# Minibinder design against a Vibrio fimbrial protein

Target, a fimbrial protein from Vibrio: MKKQLLAIATTAALTPAFASATNNNGEVIWNGDVDPACGWDVADHQPGKLGFVDFNEQQPAKATLVNNKNGNDQADLAMSTTTSVAGGNGAIAIPTTDIMIKLVDGENETYPEQESNTVFNNVPAGDLKFYARAVDPATSYSAGTHTVTTTFTVTCN

Starting binder: MEPLSTSYEVDEYDGYPIGYLAEVFKDEDGNSLIRFTVTIDMDDDDAENSYPVFDEETNEFVFERLQ

Computed backbone of the complex, before any changes:
């Protein structure tokens, strides 16, 4: 994807400054030209907190699902999770099968928790909340710097 | 590949320092993705002196020590 840059120069050439991510300045997404028929709103999101044993109910991950296709607002959300660990001798990453995801959709429907390499089917467009937990207590996992990453890919139906 | 947008927060869980990250991407085929990452420093010996620092060049958390 090509970023646009608008800038002010004293010569005949203008070098663009960065547009902000949601607007028509800087380098540079000029707003009005990125309107996905199917996908995630670029600006409207929040990182979520990982729970251990229990979901962290105080801060879900948040994302806005956009589906402007045919007025049908149902999509499939495929999850892909990776985990890693660094800094510990013989450290073992949190198994990806220990990462469970619960979805509350924009109509306040709660989906049963699923393993984090599966698919949520038939999700309506709107503001989504994702809750995550590792199934065991934090102290049961090996020492080290752990990273847990879940990517959501959208297929609009 | 660079995200279209990023948000991040820091916190702690049970004394372990944590960074939380959300990123929106568009892949080479134009598909929209959102990625949520948790980075936690579970150092049993010295977690209370560890804190997350977000590196905006790499879009990753690293943990630094108070000394």
């Amino acid at each position: 994807m090509k970023k646009q840059l608008l800038a002010i120069a004293t010569t005949a050439a203008l070098t663009p400054a960065f547009a902000s991510a949601t607007n028509n300045n800087g380098e540079v997404i000029w707003n009005g030209d990125v309107d996905p028929a199917c996908g995630w709103d670029v600006a409207d999101h929040q990182p979520g907190k990982l729970g251990f044993v229990d979901f962290n109910e105080q801060q879900p991950a948040k994302a806005t699902l956009v589906n402007n296709k045919n007025g049908n607002d149902q999509a499939d959300l495929a999850m892909s999770t990776t985990t890693s660990v660094a800094g510990g001798n013989g450290a073992i990453a949190i198994p990806t099968t220990d990462i469970m995801i619960k979805l509350v959709d924009g109509e306040n429907e709660t989906y049963p928790e699923q393993e984090s390499n599966t698919v949520f089917n038939n999700v309506p467009a709107g503001d989504l909340k994702f809750y995550a937990r590792a199934v065991d207590p934090a102290t049961s996992y090996s020492a080290g710097t752990h990273t847990v990453t879940t990517t959501f890919t959208v297929t609009c139906n | 590949m660079e995200p279209l947008s990023t948000s991040y927060e820091v916190d702690e869980y049970d004394g372990y320092p944590i960074g939380y990250l959300a990123e929106v991407f568009k892949d080479e085929d134009g598909n929209s993705l959102i990625r949520f990452t948790v980075t936690i420093d579970m150092d049993d010996d010295d977690a209370e002196n560890s804190y997350p620092v977000f590196d905006e060049e790499t879009n990753e958390f690293v943990f630094e020590r108070l000394q």

All structures and outcomes here were predicted by a model and, however plausible, have not been verified by experiment.

## The Pro47 loop and the paired strand

E9R left predicted affinity essentially unchanged. On the binder's first strand, Glu9 had rested against target Pro47 and hydrogen-bonded to Gln59. Arginine kept the Gln59 bond and traded Pro47 for a bond to Gln46. Both amide partners are uncharged, which may explain why either charge served. The starting design remained the incumbent.

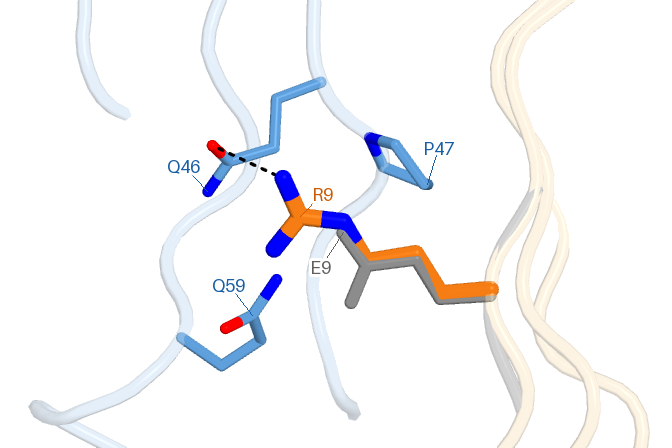
E9R beside target Gln46, Pro47 and Gln59, with the old side chain gray, the new one orange and target residues blue. The close-ups each come from a single predicted structure, whose polar contacts are dashed; a bond that most other predictions lack is treated as absent in the text.

E2Y/F36N/F63Y was far less likely to bind, by the model. Binder Phe36, on the third strand, had nestled among target Pro47, Ala61, Phe130 and Phe152. Asparagine kept the backbone bond to Thr150 but replaced that packing with a hydrogen bond to the Gly48 backbone. Binder position 2 still had no lasting contact, and Tyr63 met target Thr145 as Phe63 had. Removing the ring from a hydrophobic site was the probable cause, though it was not tested alone.

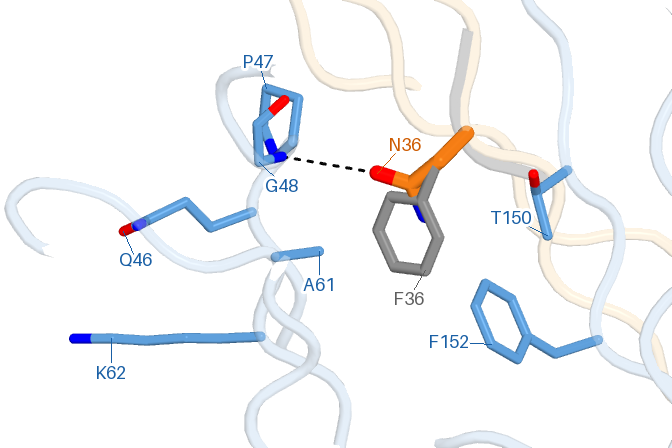
F36N among target Pro47, Gly48, Ala61, Thr150 and Phe152.

## Around Trp40 and His45

L21M/S32V/D41A made predicted affinity fall. Binder Ser32 had touched target Gly39 and hydrogen-bonded to the Trp40 backbone, whereas valine, lacking a hydroxyl, only leaned on Trp40. Binder positions 21 and 41 grazed the target both before and after. The missing bond was a plausible cause, but the three mutations could not be separated.

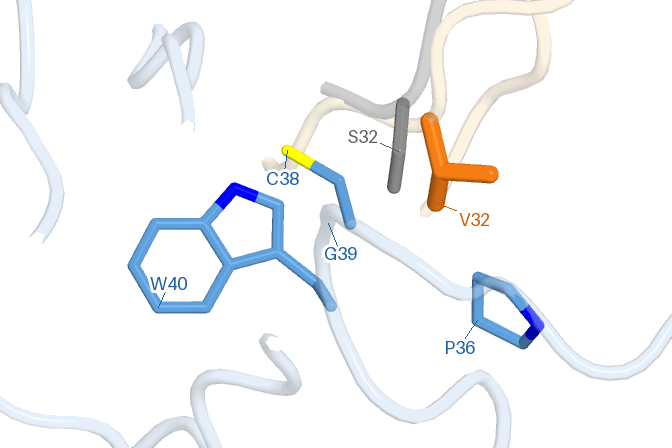
S32V next to target Gly39 and Trp40.

A22V was a predicted gain and became the incumbent. On the binder's second strand, Ala22 had reached only target Pro47, while valine reached His45 too. A branched side chain suits a strand and may have fitted this loop more snugly, although binder Val24 and Phe36 gave up some packing.

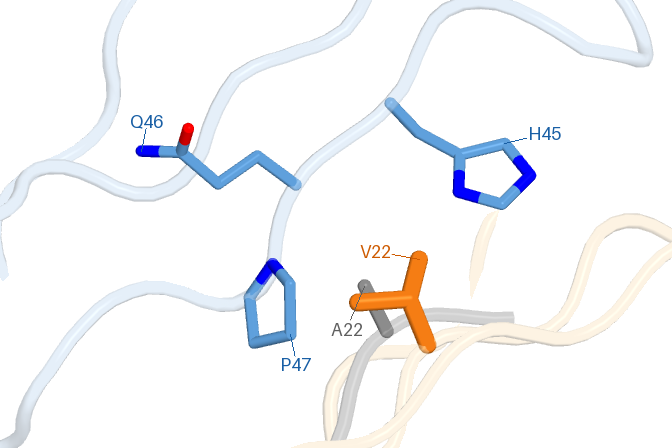
A22V against target His45, Gln46 and Pro47.

## The periphery and the first strand

E56P made no real difference to the score. Neither glutamate nor proline in this binder loop held a steady contact with the target, so the interface had little to gain or lose. The mutation was not kept.

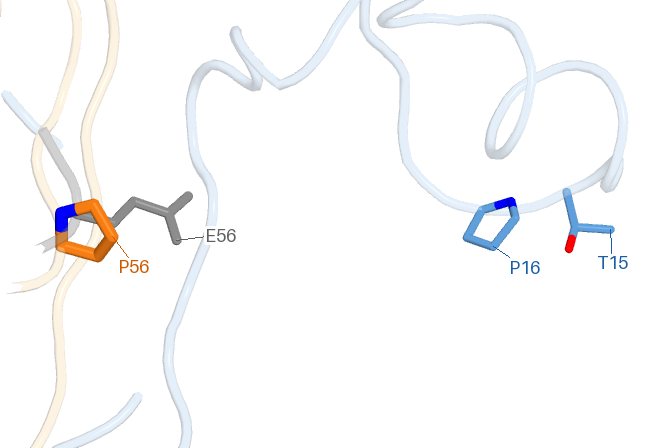
E56P with target Thr15 and Pro16.

With S7E/D11M/F63P, predicted affinity fell steeply and the binder shifted on the target. Glu7 preserved the hydrogen bond from binder Ser7 to target His45. Met11, however, could only pack against target Lys49 and Gln59, where Asp11 had formed a salt bridge to the lysine. Pro63 lost the contact with target Thr145, and proline, having no backbone NH, may also have disturbed the binder's fifth strand. No single mutation could be blamed.

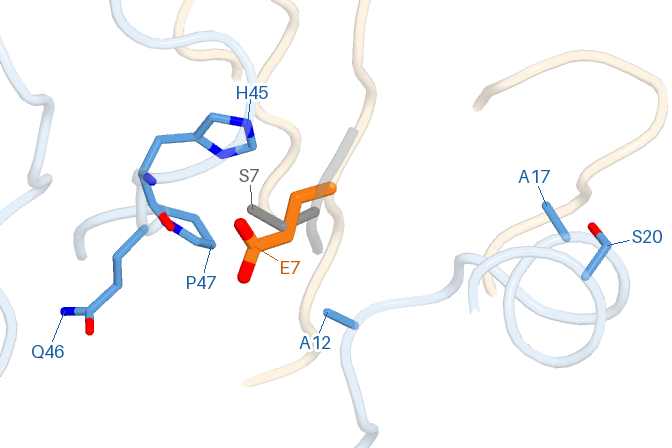
S7E near target His45, Gln46 and Pro47.

## The second and third strands

V22F/R35L/V38Y was a large predicted loss, even though each new side chain touched more of the target. Binder Phe22 spread beyond target His45 and Pro47 to Gln46, Ala61 and Ala63. Binder Tyr38 added target Lys49, Ala132 and Val148 to the Leu50 packing that valine had made, and Leu35 added Thr151 to Thr149. Meanwhile, binder Ser32 lost its bond to target Trp40, and binder Tyr20 and Ile34 lost packing. The new rings may have crowded their neighbours out of place.

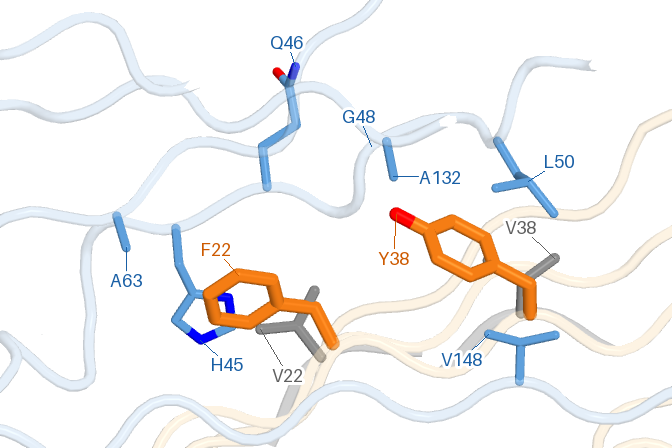
V38Y and V22F among target His45, Gly48, Leu50, Ala63, Ala132 and Val148.

## The edges of the interface

E56R scored level with the incumbent. Arginine reached from the binder loop to target Val28, a contact glutamate had lacked, but this outlying touch apparently added little and was not retained.

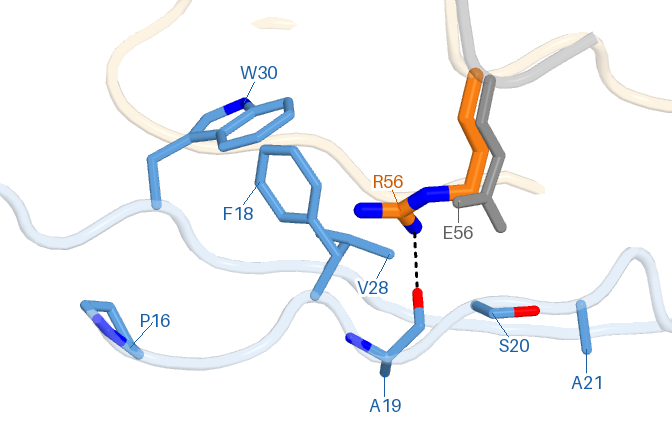
E56R near target Val28 and Trp30.

Y13F was about as likely to bind as the incumbent, by the model. At binder position 13, both rings lay against target Phe52 and Ala138, suggesting that the hydroxyl was dispensable here. Tyrosine stayed.

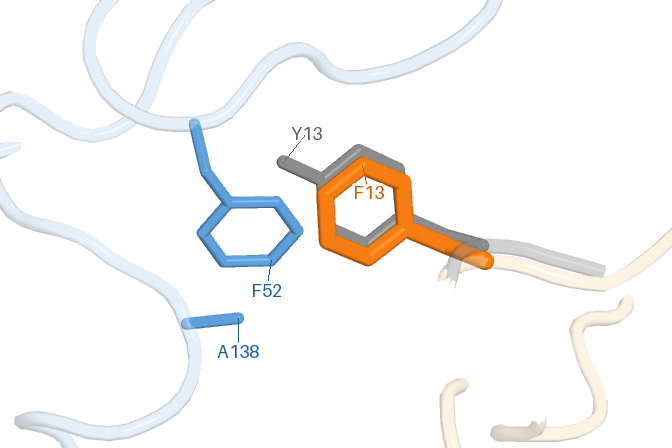
Y13F against target Phe52 and Ala138.

## The loop from His45 to Leu50

Y20F/L21I/V38S proved superior by the score and became the incumbent. Binder Val38 had packed against target Leu50. Serine instead hydrogen-bonded to the backbone of Gly48 and Leu50, while keeping its own backbone bond to Val148. Binder Phe20 covered target Pro47, Gly48 and Lys49 as tyrosine had, and Ile21 only brushed Pro47. Binder Asp11, Glu12 and Tyr13 also gained contacts with target Lys49. A closer grip on this loop may have helped, but the credit belonged to the three mutations together.

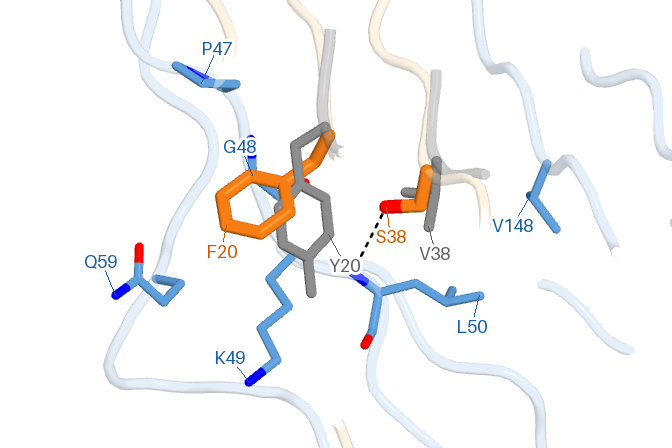
V38S and Y20F along target Pro47, Gly48, Lys49 and Leu50.

For V22S, predicted affinity held steady. Binder Val22 had been packing against target His45, Gln46 and Pro47. Serine gave up Gln46 and hydrogen-bonded to His45, while binder Ser7 lost its own bond to that histidine. Either a small polar or a small nonpolar residue seemed able to engage His45, and valine stayed.

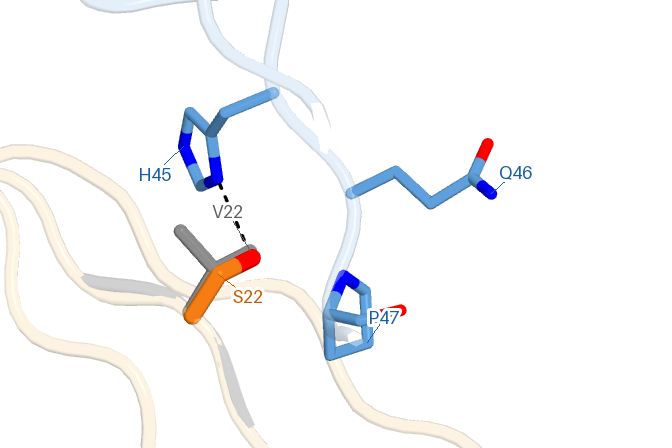
V22S beside target His45, Gln46 and Pro47.

L4K/F20L/R35M brought neither a predicted gain nor a loss, and was set aside. Binder Lys4 lay on target Val42 as leucine had, presumably through its hydrocarbon stem. Leu20 kept the phenylalanine's contacts with target Pro47 to Lys49 and added Gln59, so a ring appeared unnecessary there. Met35 extended the arginine's packing on target Thr149 to Thr151.

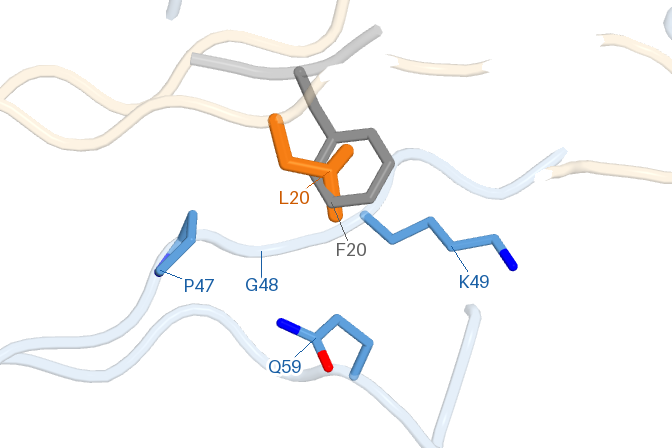
F20L over target Pro47, Gly48, Lys49 and Gln59.

## The ends of the paired strand and His45

M42L did not move the score appreciably. At the end of the binder's third strand, Met42 had touched target Phe52, Ala138 and His146. The shorter leucine retained only His146 and the backbone bond to Gly144, and binder Asp41 lost its bond to target Thr145. Those lost contacts seemed to carry little weight, and the incumbent stood.

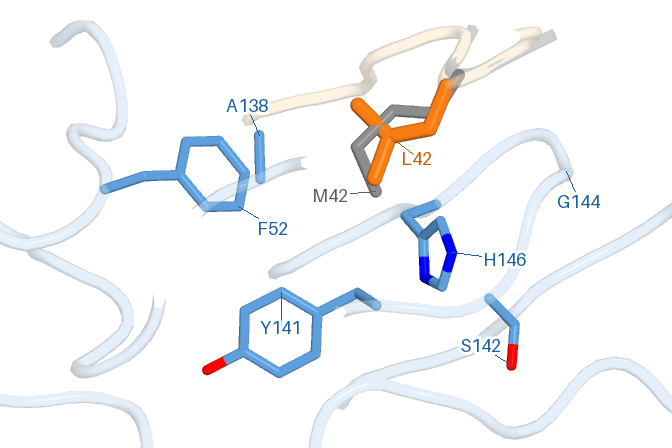
M42L near target Phe52, Ala138, Gly144 and His146.

S7A likewise left predicted affinity where it was. Alanine could not reproduce the hydrogen bond from binder Ser7 to target His45 and hardly reached the target. That bond was apparently expendable, perhaps because other binder residues also held His45. Serine was retained.

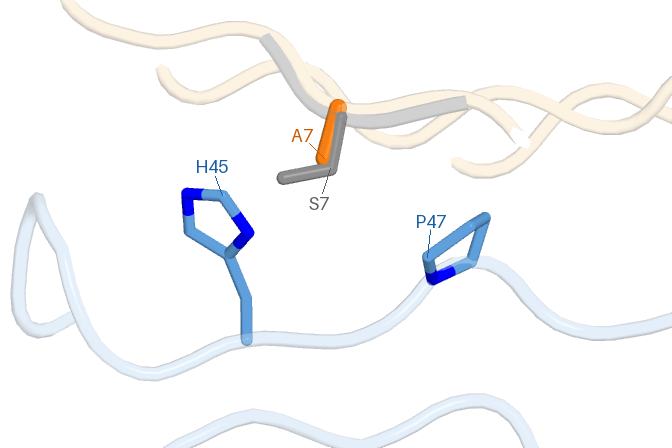
S7A beside target His45 and Pro47.

S7E/I34L/M42L was comparable to the incumbent by the score and was not adopted. Binder Glu7 bonded to target His45 as serine had, and Leu42 again let go of target Phe52 and Ala138. Binder Leu34 matched isoleucine in packing against target Trp40, Ala63 and Phe152, so either aliphatic shape seemed to fit. The tolerance of Glu7 here pointed to D11M or F63P in the earlier steep loss, though the backgrounds differed.

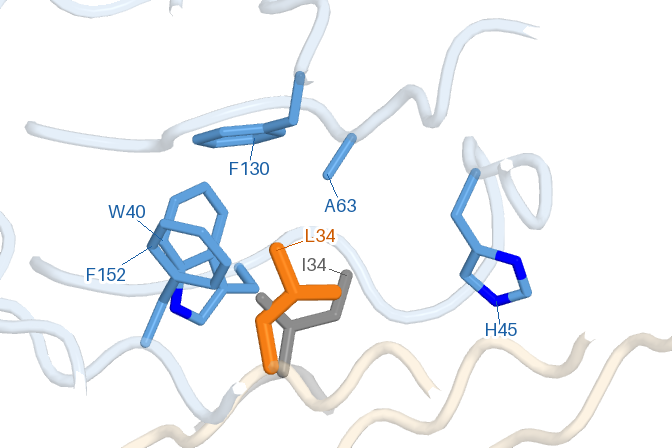
I34L among target Trp40, Ala63 and Phe152.

## Leu50 and Thr145

F20Y/S38V/D41L was no more or less likely to bind, by the model. Binder Val38 swapped the serine's hydrogen bonds for packing on target Leu50, and Tyr20 kept target Pro47 and Lys49 but not Gly48. Binder Leu41 rested on target Thr145, to which aspartate had hydrogen-bonded. Reversing two of the three earlier mutations thus cost nothing evident, which cast doubt on Ser38 as the source of that gain. Ile21 may have contributed, or Leu41 may have compensated, but the contacts did not settle it.

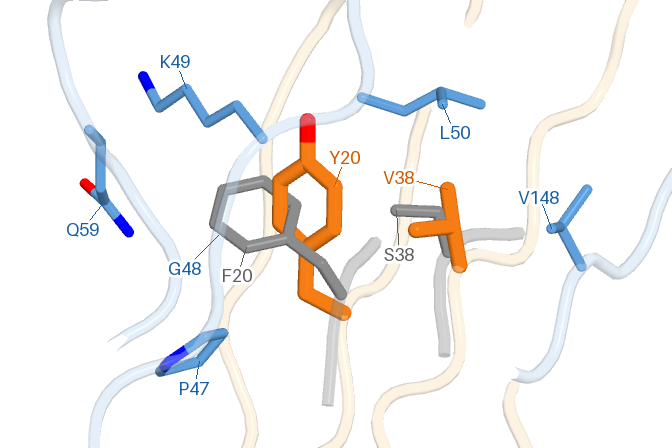
S38V and F20Y along target Pro47, Gly48, Lys49 and Leu50.

## The resulting design

The best design carried Y20F/L21I/A22V/V38S. It was superior to the start by the score, and its interface was predicted with confidence.

Final binder: MEPLSTSYEVDEYDGYPIGFIVEVFKDEDGNSLIRFTSTIDMDDDDAENSYPVFDEETNEFVFERLQ

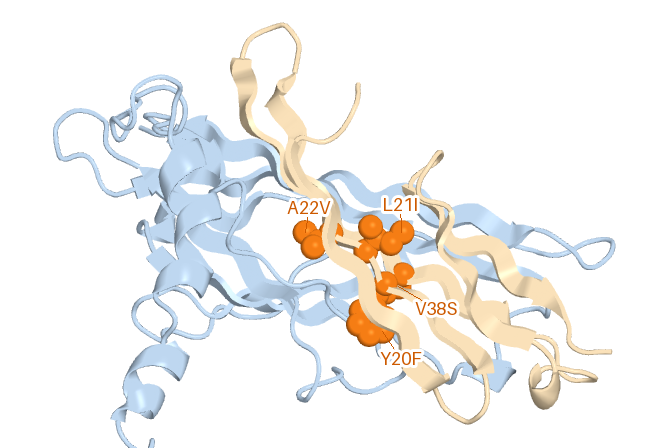
The whole final complex, with the target pale blue, the binder pale orange and side chains that differ from the start as orange spheres.

## What the predictions favor

The predictions favored a binder strand paired with target Gly144 to Phe152, through backbone bonds from binder positions 34, 36, 38, 40 and 42. Along it, position 34 took isoleucine or leucine against target Trp40 and Phe152, and position 36 suited phenylalanine against Ala61, Phe130 and Phe152. Position 38 accepted a small residue, serine or valine, beside target Leu50, and position 42 took methionine or leucine.

Facing the target loop from His45 to Lys49, the model favored a compact residue at binder position 22, where valine gave the only gain traced to a single mutation and serine later matched it. Position 20 accepted an aromatic residue or leucine, and either ring tested at 13 served against target Phe52. Binder positions 7, 9 and 56 tolerated varied chemistry.

The changes to avoid were all inferred from combined mutations: a small polar residue at binder position 36, bulky rings at 22 and 38, proline at 63, and removal of the Ser32 bond to target Trp40 or the Asp11 salt bridge to target Lys49. Touching more of the target did not by itself raise predicted affinity.